Client: The target is a VapC family toxin from a type II toxin-antitoxin system of Fibrobacter sp.: MATESSQKLKVYAETTFFSYLTGRLTTDRLVTYRQMLTRSWWTNVAPLCEVFVSQHVIAEAKDGDSEQADKRLSSIAGVSELDGFKPEVIELARKLIDGFAVPKTEGADALHIATAAYYGMDVLLTWNCKHMANPFTLPKTKKILEAAGFACPNVTTPERFMEDQENE

The starting design is an 82-residue minibinder: MSRRVRKLLTMQMIKALLEGASDSPEFRRNAKTLGEIALENLDPRDREEREFYDAIMRYLRTGDARRLKRELREILRKLEAQ

A model of the two together, with the target as the first chain:
């Protein structure tokens, strides 16, 4: 029966993940470090998970240099897509902004969090530590989401995910 | 950084160099950057992590990319066998 099997974690991977996944190698040590960890997650962890994106990820992936945008979009092409334009998702994102979990200038970040929460994702996978994986704002995010009736996903980075997986 | 995560990082850095065209202008620069990451994050007491760092430094000194790739394949094989 399905209830006797371990279910795969549902992971919403937002745009910064794909930027590091497909970005060309550079001389910037921090960027290269994140690229290597992101590639490690994709190779070794993603097959054990159900990975999702939304239209908001796809729209952001189209930005910038056309060659790099094509690489990001290619890596996304086989990934399951959630409907991030549902009115309920838009309203939940607005609550995050109105409650000061996300700055009002960062509407896309609020949409990623809202999409992940609305669809019951276990993890929101991101390198955005300023506005998403931010320990100073996450308690507020959790409070707002729970008041709206949604569990807060584990908002984390590929590095932190893999370290936590080690300890399980 | 845990030993398991250091191992996965080392394996991915090896794969990145093995996939690169050794005659490309980027190859040496990429090897140097990965060597700096190894210096900052890997444990020189770990045999394979030390071997990775040493292989990079030898390449930067000699320019012998064929030897580098041969050494990296062997290190990867050892890591995969663990």
């Amino acid at each position: 029966m399905a209830t006797e099997s371990s279910q795969k974690l549902k992971v919403y991977a937002e745009t910064t993940f794909f930027s590091y996944l497909t970005g060309r190698l550079t001389t910037d040590r921090l960027v290269t470090y994140r690229q290597m960890l992101t590639r490690s997650w994709w190779t070794n962890v993603a097959p054990l998970c159900e990975v999702f994106v939304s239209q908001h990820v796809i729209a952001e992936a189209k930005d910038g240099d056309s060659e790099q945008a094509d690489k990001r979009l290619s890596s996304i092409a086989g990934v399951s897509e959630l409907d991030g334009f549902k009115p309920e998702v838009i309203e939940l994102a607005r609550k995050l902004i109105d409650g000061f979990a996300v700055p009002k200038t960062e509407g896309a970040d609020a949409l990623h969090i809202a999409t992940a929460a609305y669809y019951g994702m276990d993890v929101l996978l991101t390198w955005n530590c300023k506005h998403m994986a931010n320990p100073f704002t996450l308690p507020k995010t959790k409070k707002i989401l729970e008041a709206a009736g949604f569990a807060c996903p584990n908002v984390t980075t590929p590095e932190r995910f893999m370290e936590d997986q080690e300890n399980e | 950084m845990s030993r398991r995560v250091r191992k996965l990082l080392t394996m991915q850095m090896i794969k990145a160099l093995l996939e690169g065209a050794s005659d490309s202008p980027e190859f040496r620069r990429n090897a140097k950057t990965l060597g700096e990451i190894a210096l900052e994050n890997l444990d020189p007491r770990d045999r394979e992590e030390r071997e990775f760092y040493d292989a990079i430094m030898r390449y930067l000194r000699t320019g012998d990319a064929r030897r580098l790739k041969r050494e990296l394949r062997e290190i990867l094989r050892k890591l995969e066998a663990q």

Where do they meet?

Consultant: The binder's first two helices lie against the target's helix around Tyr33 and Met36, its loop from Leu25 to Thr27, and its helical stretch from Glu159 to Glu166. Every structure and outcome here is computed, with no binder made or tested.

Client: The first step puts valine in place of Thr33 and phenylalanine in place of Leu34, on the binder's second helix. What happens?

Consultant: The pair gives a predicted gain and becomes the baseline. Val33 stays against the target's Thr27 and Thr32 but leaves its Arg29. Phe34 keeps the target's Met36 and also reaches Thr32, while the binder's Arg29 gains a hydrogen bond to the target's Leu25 backbone. More nonpolar surface may suit this patch, though neither edit can be credited alone.

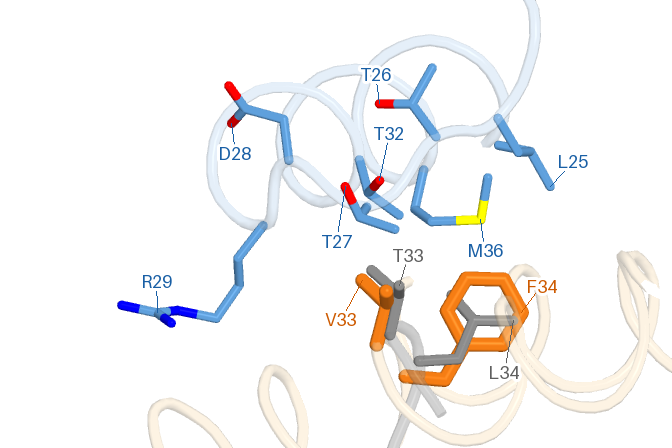
Valine in place of Thr33 and phenylalanine in place of Leu34 near the target's Thr27, Thr32 and Met36, with old side chains gray, new ones orange and target residues blue. The close-ups each come from a single predicted structure, whose polar contacts are dashed; the text goes by what most predictions agree on, which may be fewer bonds.

Client: What about serine in place of Leu8, on the first helix?

Consultant: The prediction is essentially unchanged, so the baseline stays. Leu8 makes a backbone hydrogen bond with the target's Ser40; serine hydrogen-bonds to both Ser40 and Asn44. The binder's Ser2 and Val5 lose the target's Glu163, however, which may offset that.

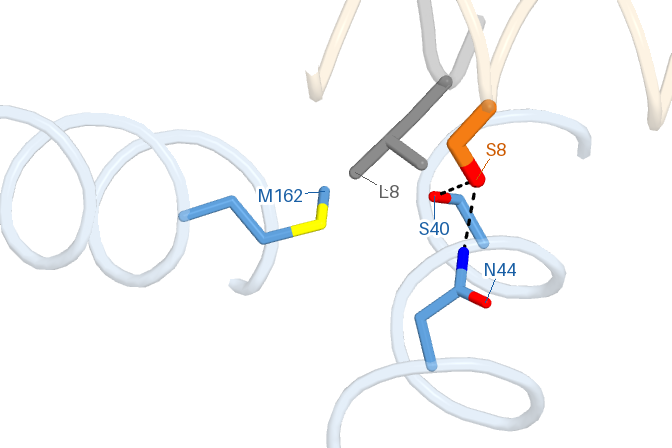
Serine in place of Leu8, beside the target's Ser40 and Asn44.

Client: And isoleucine in place of Leu9, with aspartate in place of Val33?

Consultant: That is a large predicted loss, and both are dropped. Leu9 normally rests against the target's Tyr33, Met36 and Leu37, and Val33 against its Thr27 and Thr32. The new complex is too uncertain to read contacts from. Branching near the backbone or a partly buried charge could be responsible.

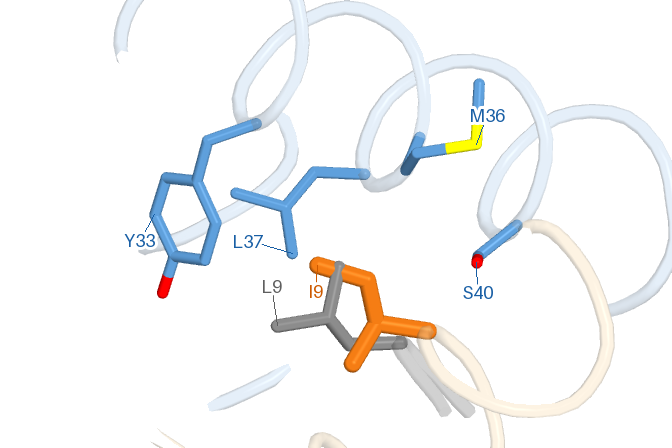
Isoleucine in place of Leu9, near the target's Tyr33, Met36 and Leu37.

Client: How does glutamine in place of Ser2 fare, with valine in place of Ile37?

Consultant: A predicted loss rules them out. In the binder's opening loop, Gln2 trades serine's hydrogen bonds with the target's Glu163 for bonding to Asn167. Val37 still meets the target's Arg29, Thr32 and Tyr33, though a shorter side chain may fill that space less well. The binder's Arg29 also loses its backbone partner on the target.

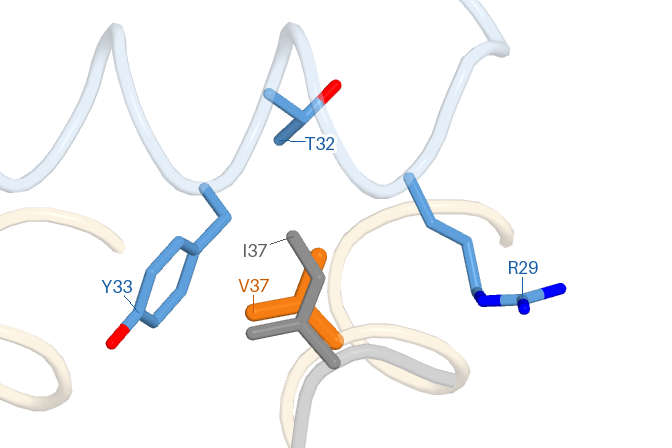
Valine in place of Ile37, facing the target's Arg29, Thr32 and Tyr33.

Client: Suppose the binder has alanine in place of Gln12 and glutamate in place of Arg29?

Consultant: Predicted binding holds about level, and the baseline stands. Ala12 keeps the target's Met36 but gives up Arg39 and Ser40, while the binder's Ala16 picks up Met36. Glu29 stays by the target's Thr27 without bonding to Leu25, suggesting that bond is dispensable.

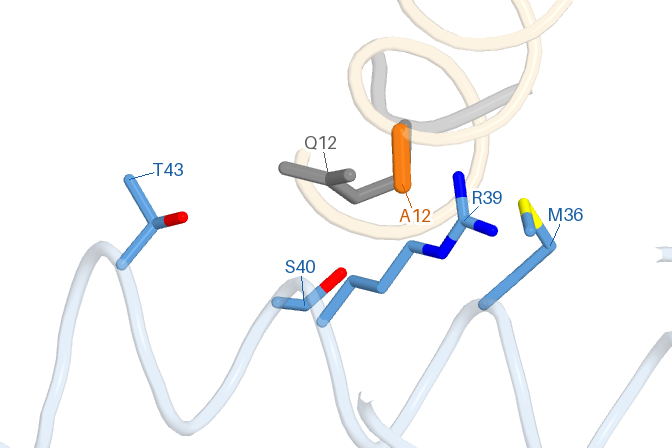
Alanine in place of Gln12, near the target's Met36, Arg39 and Ser40.

Client: What about arginine in place of Leu8, again with alanine in place of Gln12?

Consultant: There is no appreciable predicted change, so neither is kept. Arg8 exchanges the bond with the target's Ser40 for contact with Asn44 and a hydrogen bond to Gln165. Ala12 again retains only the target's Met36. Position 8 seems to accept both short and long polar side chains.

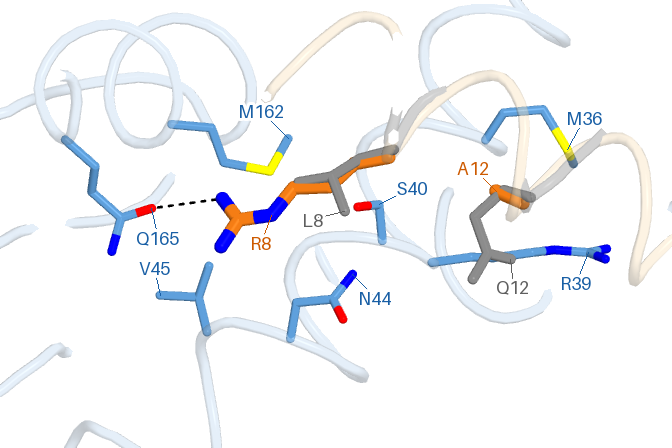
Arginine in place of Leu8 and alanine in place of Gln12, with the target's Met36, Ser40, Asn44 and Gln165.

Client: And tryptophan in place of Arg4, with arginine in place of Ser24?

Consultant: These carry forward with a predicted gain. Arg4, early in the first helix, hydrogen-bonds to the target's Gln165; tryptophan instead lays its broad ring against Met162 and Glu166. The binder's loop position 24 has no lasting target contact either way. Covering the methionine is the likelier explanation, but the edits are not separated.

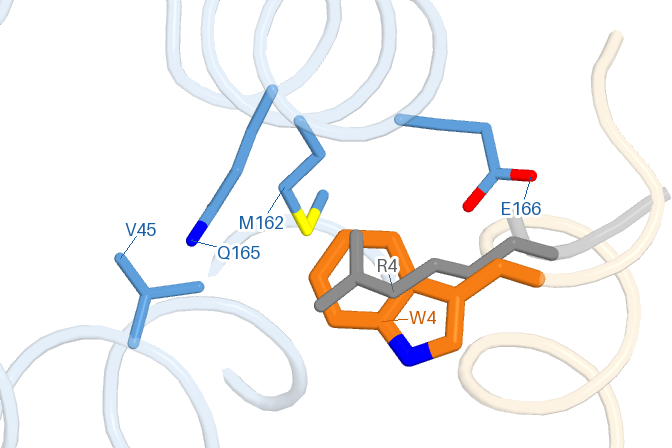
Tryptophan in place of Arg4, by the target's Met162, Gln165 and Glu166.

Client: What follows from aspartate in place of Met1 and threonine in place of Ser2?

Consultant: The predicted loss is large, and they are discarded. Met1's contact with the target's Tyr33 disappears, as do Ser2's with Glu163 and Glu166. Neither replacement settles on the target, and the binder shifts. Aspartate may be unwelcome near those glutamates.

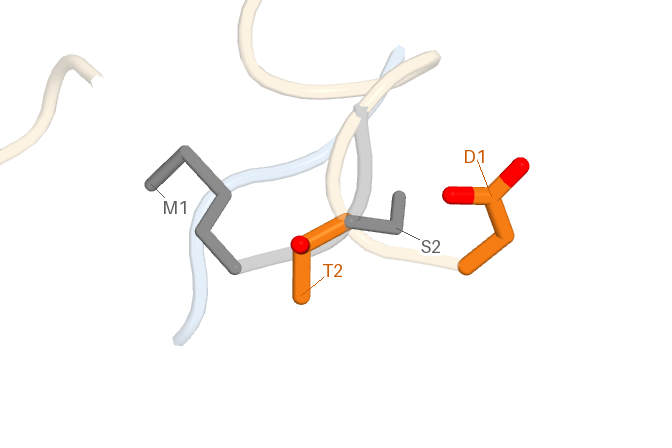
Aspartate in place of Met1 and threonine in place of Ser2, with the old binder overlaid on the new pose and no target residue near enough to draw.

Client: How about leucine in place of Ala16 and leucine in place of Phe34?

Consultant: The baseline stays, as this is a predicted loss. Leu16 reaches the target's Leu25 and Met36, which alanine only grazes, but Leu34 scarcely reaches Thr32 and Met36. The binder's Arg29 and Asn30 also lose the target's Leu25. Extra bulk at 16 apparently does not make up for the missing ring, and may itself disturb the fit.

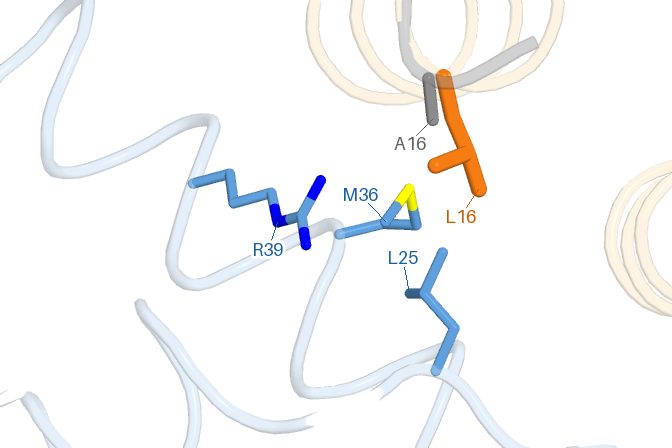
Leucine in place of Ala16, near the target's Leu25, Met36 and Arg39.

Client: And valine in place of Leu8, with aspartate in place of Met13?

Consultant: Another predicted loss, so these are set aside. Val8 moves from the target's Ser40 and Asn44 to Met36. Asp13 keeps Met36 and adds a salt bridge to the target's Arg39. But the binder shifts, and although its Trp4 finds new neighbors, its Met1, Ser2 and Val5 lose contacts. The salt bridge may come at the expense of the wider fit.

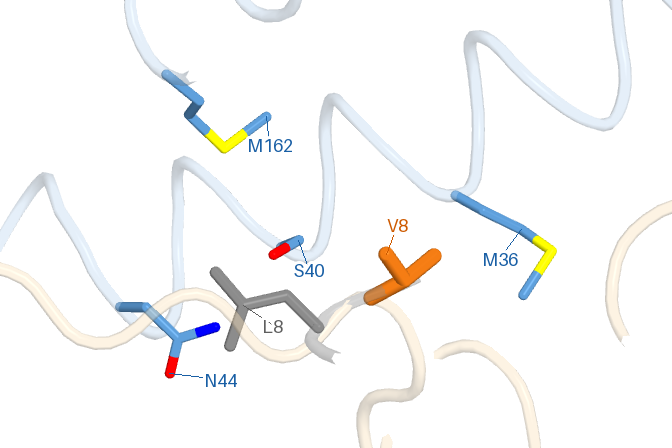
Valine in place of Leu8, with the target's Met36, Ser40 and Asn44.

Client: What does threonine in place of Gln12 do?

Consultant: It yields a predicted gain by itself and joins the baseline. Threonine keeps the target's Met36 and Arg39, and hydrogen-bonds to Ser40 where glutamine bonds to Thr43. The binder's Arg29 also reaches the target's Thr26. A compact side chain with both a methyl and a hydroxyl plausibly suits this partly polar spot; alanine lacks the hydroxyl.

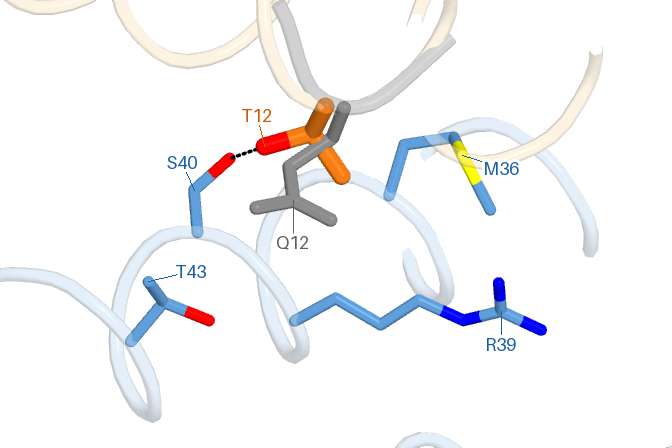
Threonine in place of Gln12, among the target's Met36, Arg39, Ser40 and Thr43.

Client: What about valine in place of Leu9 and tyrosine in place of Phe34?

Consultant: They bring a large predicted loss and are not retained. Val9 touches the target's Leu37 instead of Tyr33 and Met36, whereas Tyr34 preserves the contacts with Thr32 and Met36. That points toward the shortened side chain at 9, though burying tyrosine's hydroxyl could also hurt.

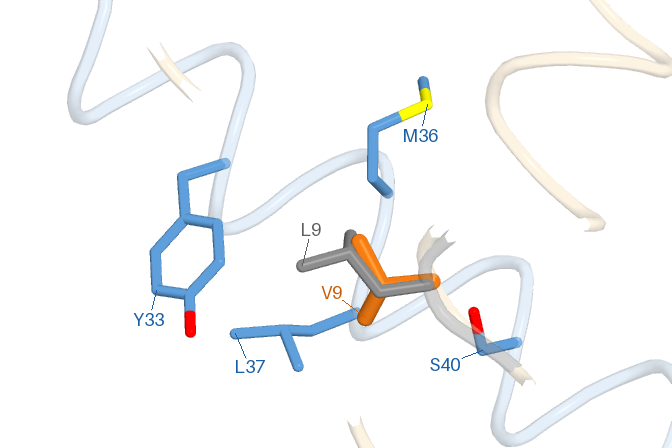
Valine in place of Leu9, near the target's Tyr33, Met36 and Leu37.

Client: And arginine in place of Leu9, with asparagine in place of the binder's Arg29?

Consultant: Again the predicted loss is large, leaving the baseline intact. Arg9 meets the target's Tyr33 and Leu37 but loses Met36, and the binder's Asn41 leaves Tyr33. Asn29 retains only the target's Thr27. Since glutamate at 29 is tolerated in an earlier pairing, the charge in leucine's nonpolar site is the stronger suspect.

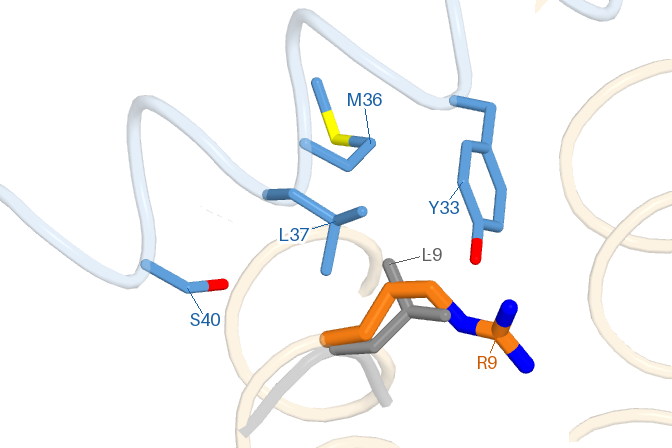
Arginine in place of Leu9, facing the target's Tyr33, Met36 and Leu37.

Client: How does tyrosine in place of Met1 fare, with serine in place of Ala16?

Consultant: A large predicted loss excludes both. Tyr1 stays against the target's Tyr33, hydrogen-bonds to it and Glu159, and touches Glu163. Meanwhile the binder's Ser2 loses its bonds to Glu163, and Trp4 loses the target's Glu166. Ser16, like alanine, only brushes the target. The ring may displace its neighbors, but the contacts do not fully explain so large a loss.

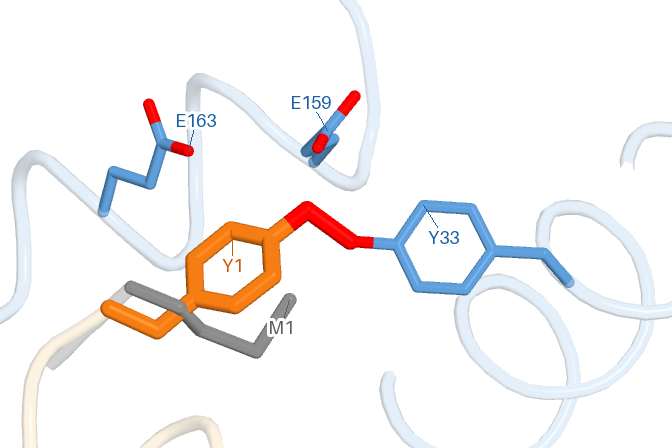
Tyrosine in place of Met1, beside the target's Tyr33, Glu159 and Glu163.

Client: What about alanine in place of Val5 and leucine in place of Phe34?

Consultant: The result is a predicted loss, and neither is adopted. Ala5 keeps the target's Met162 but loses Glu163, as does the binder's Ser2. Leu34 keeps the target's Met36 but loses Thr32. Fresh contacts elsewhere apparently do not compensate for the two smaller side chains.

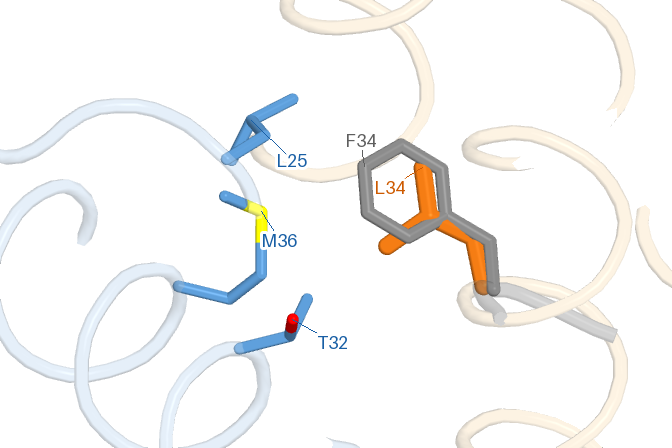
Leucine in place of Phe34, near the target's Leu25, Thr32 and Met36.

Client: Which design is best overall?

Consultant: The one carrying Trp4, Thr12, Arg24, Val33 and Phe34, with a large predicted gain over the start and a confidently modelled interface: MSRWVRKLLTMTMIKALLEGASDRPEFRRNAKVFGEIALENLDPRDREEREFYDAIMRYLRTGDARRLKRELREILRKLEAQ

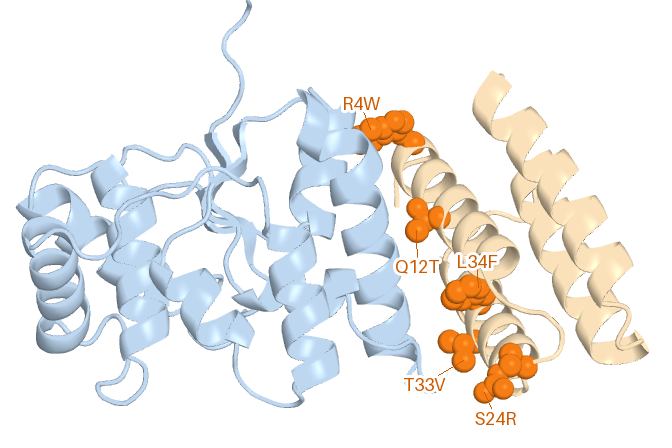
The final complex, with the target pale blue, the binder pale orange and side chains that differ from the start as orange spheres.

Client: So what does this target want from a binder?

Consultant: The predictions favor nonpolar cover for the target's Thr32, Tyr33 and Met36, supplied by the binder's Leu9, Met13, Val33, Phe34 and Ile37. They favor Trp4 and Val5 against the target's Met162, and a small hydroxyl-bearing residue at binder position 12 for the target's Ser40. Met1 and Ser2 are best left alone, beside the target's Tyr33 and Glu163. The binder's Glu36 and Glu40 keep salt bridges to the target's Arg29, though no step probes them. Binder positions 8 and 29 appear more tolerant.

The predictions disfavor replacing the binder's Leu9, shrinking its Val5, Phe34 or Ile37, and putting aspartate at 1, 13 or 33. Those warnings all come from paired edits, so individual blame remains uncertain. Added hydrogen bonds or salt bridges bring no predicted gain in the steps where established contacts are lost elsewhere.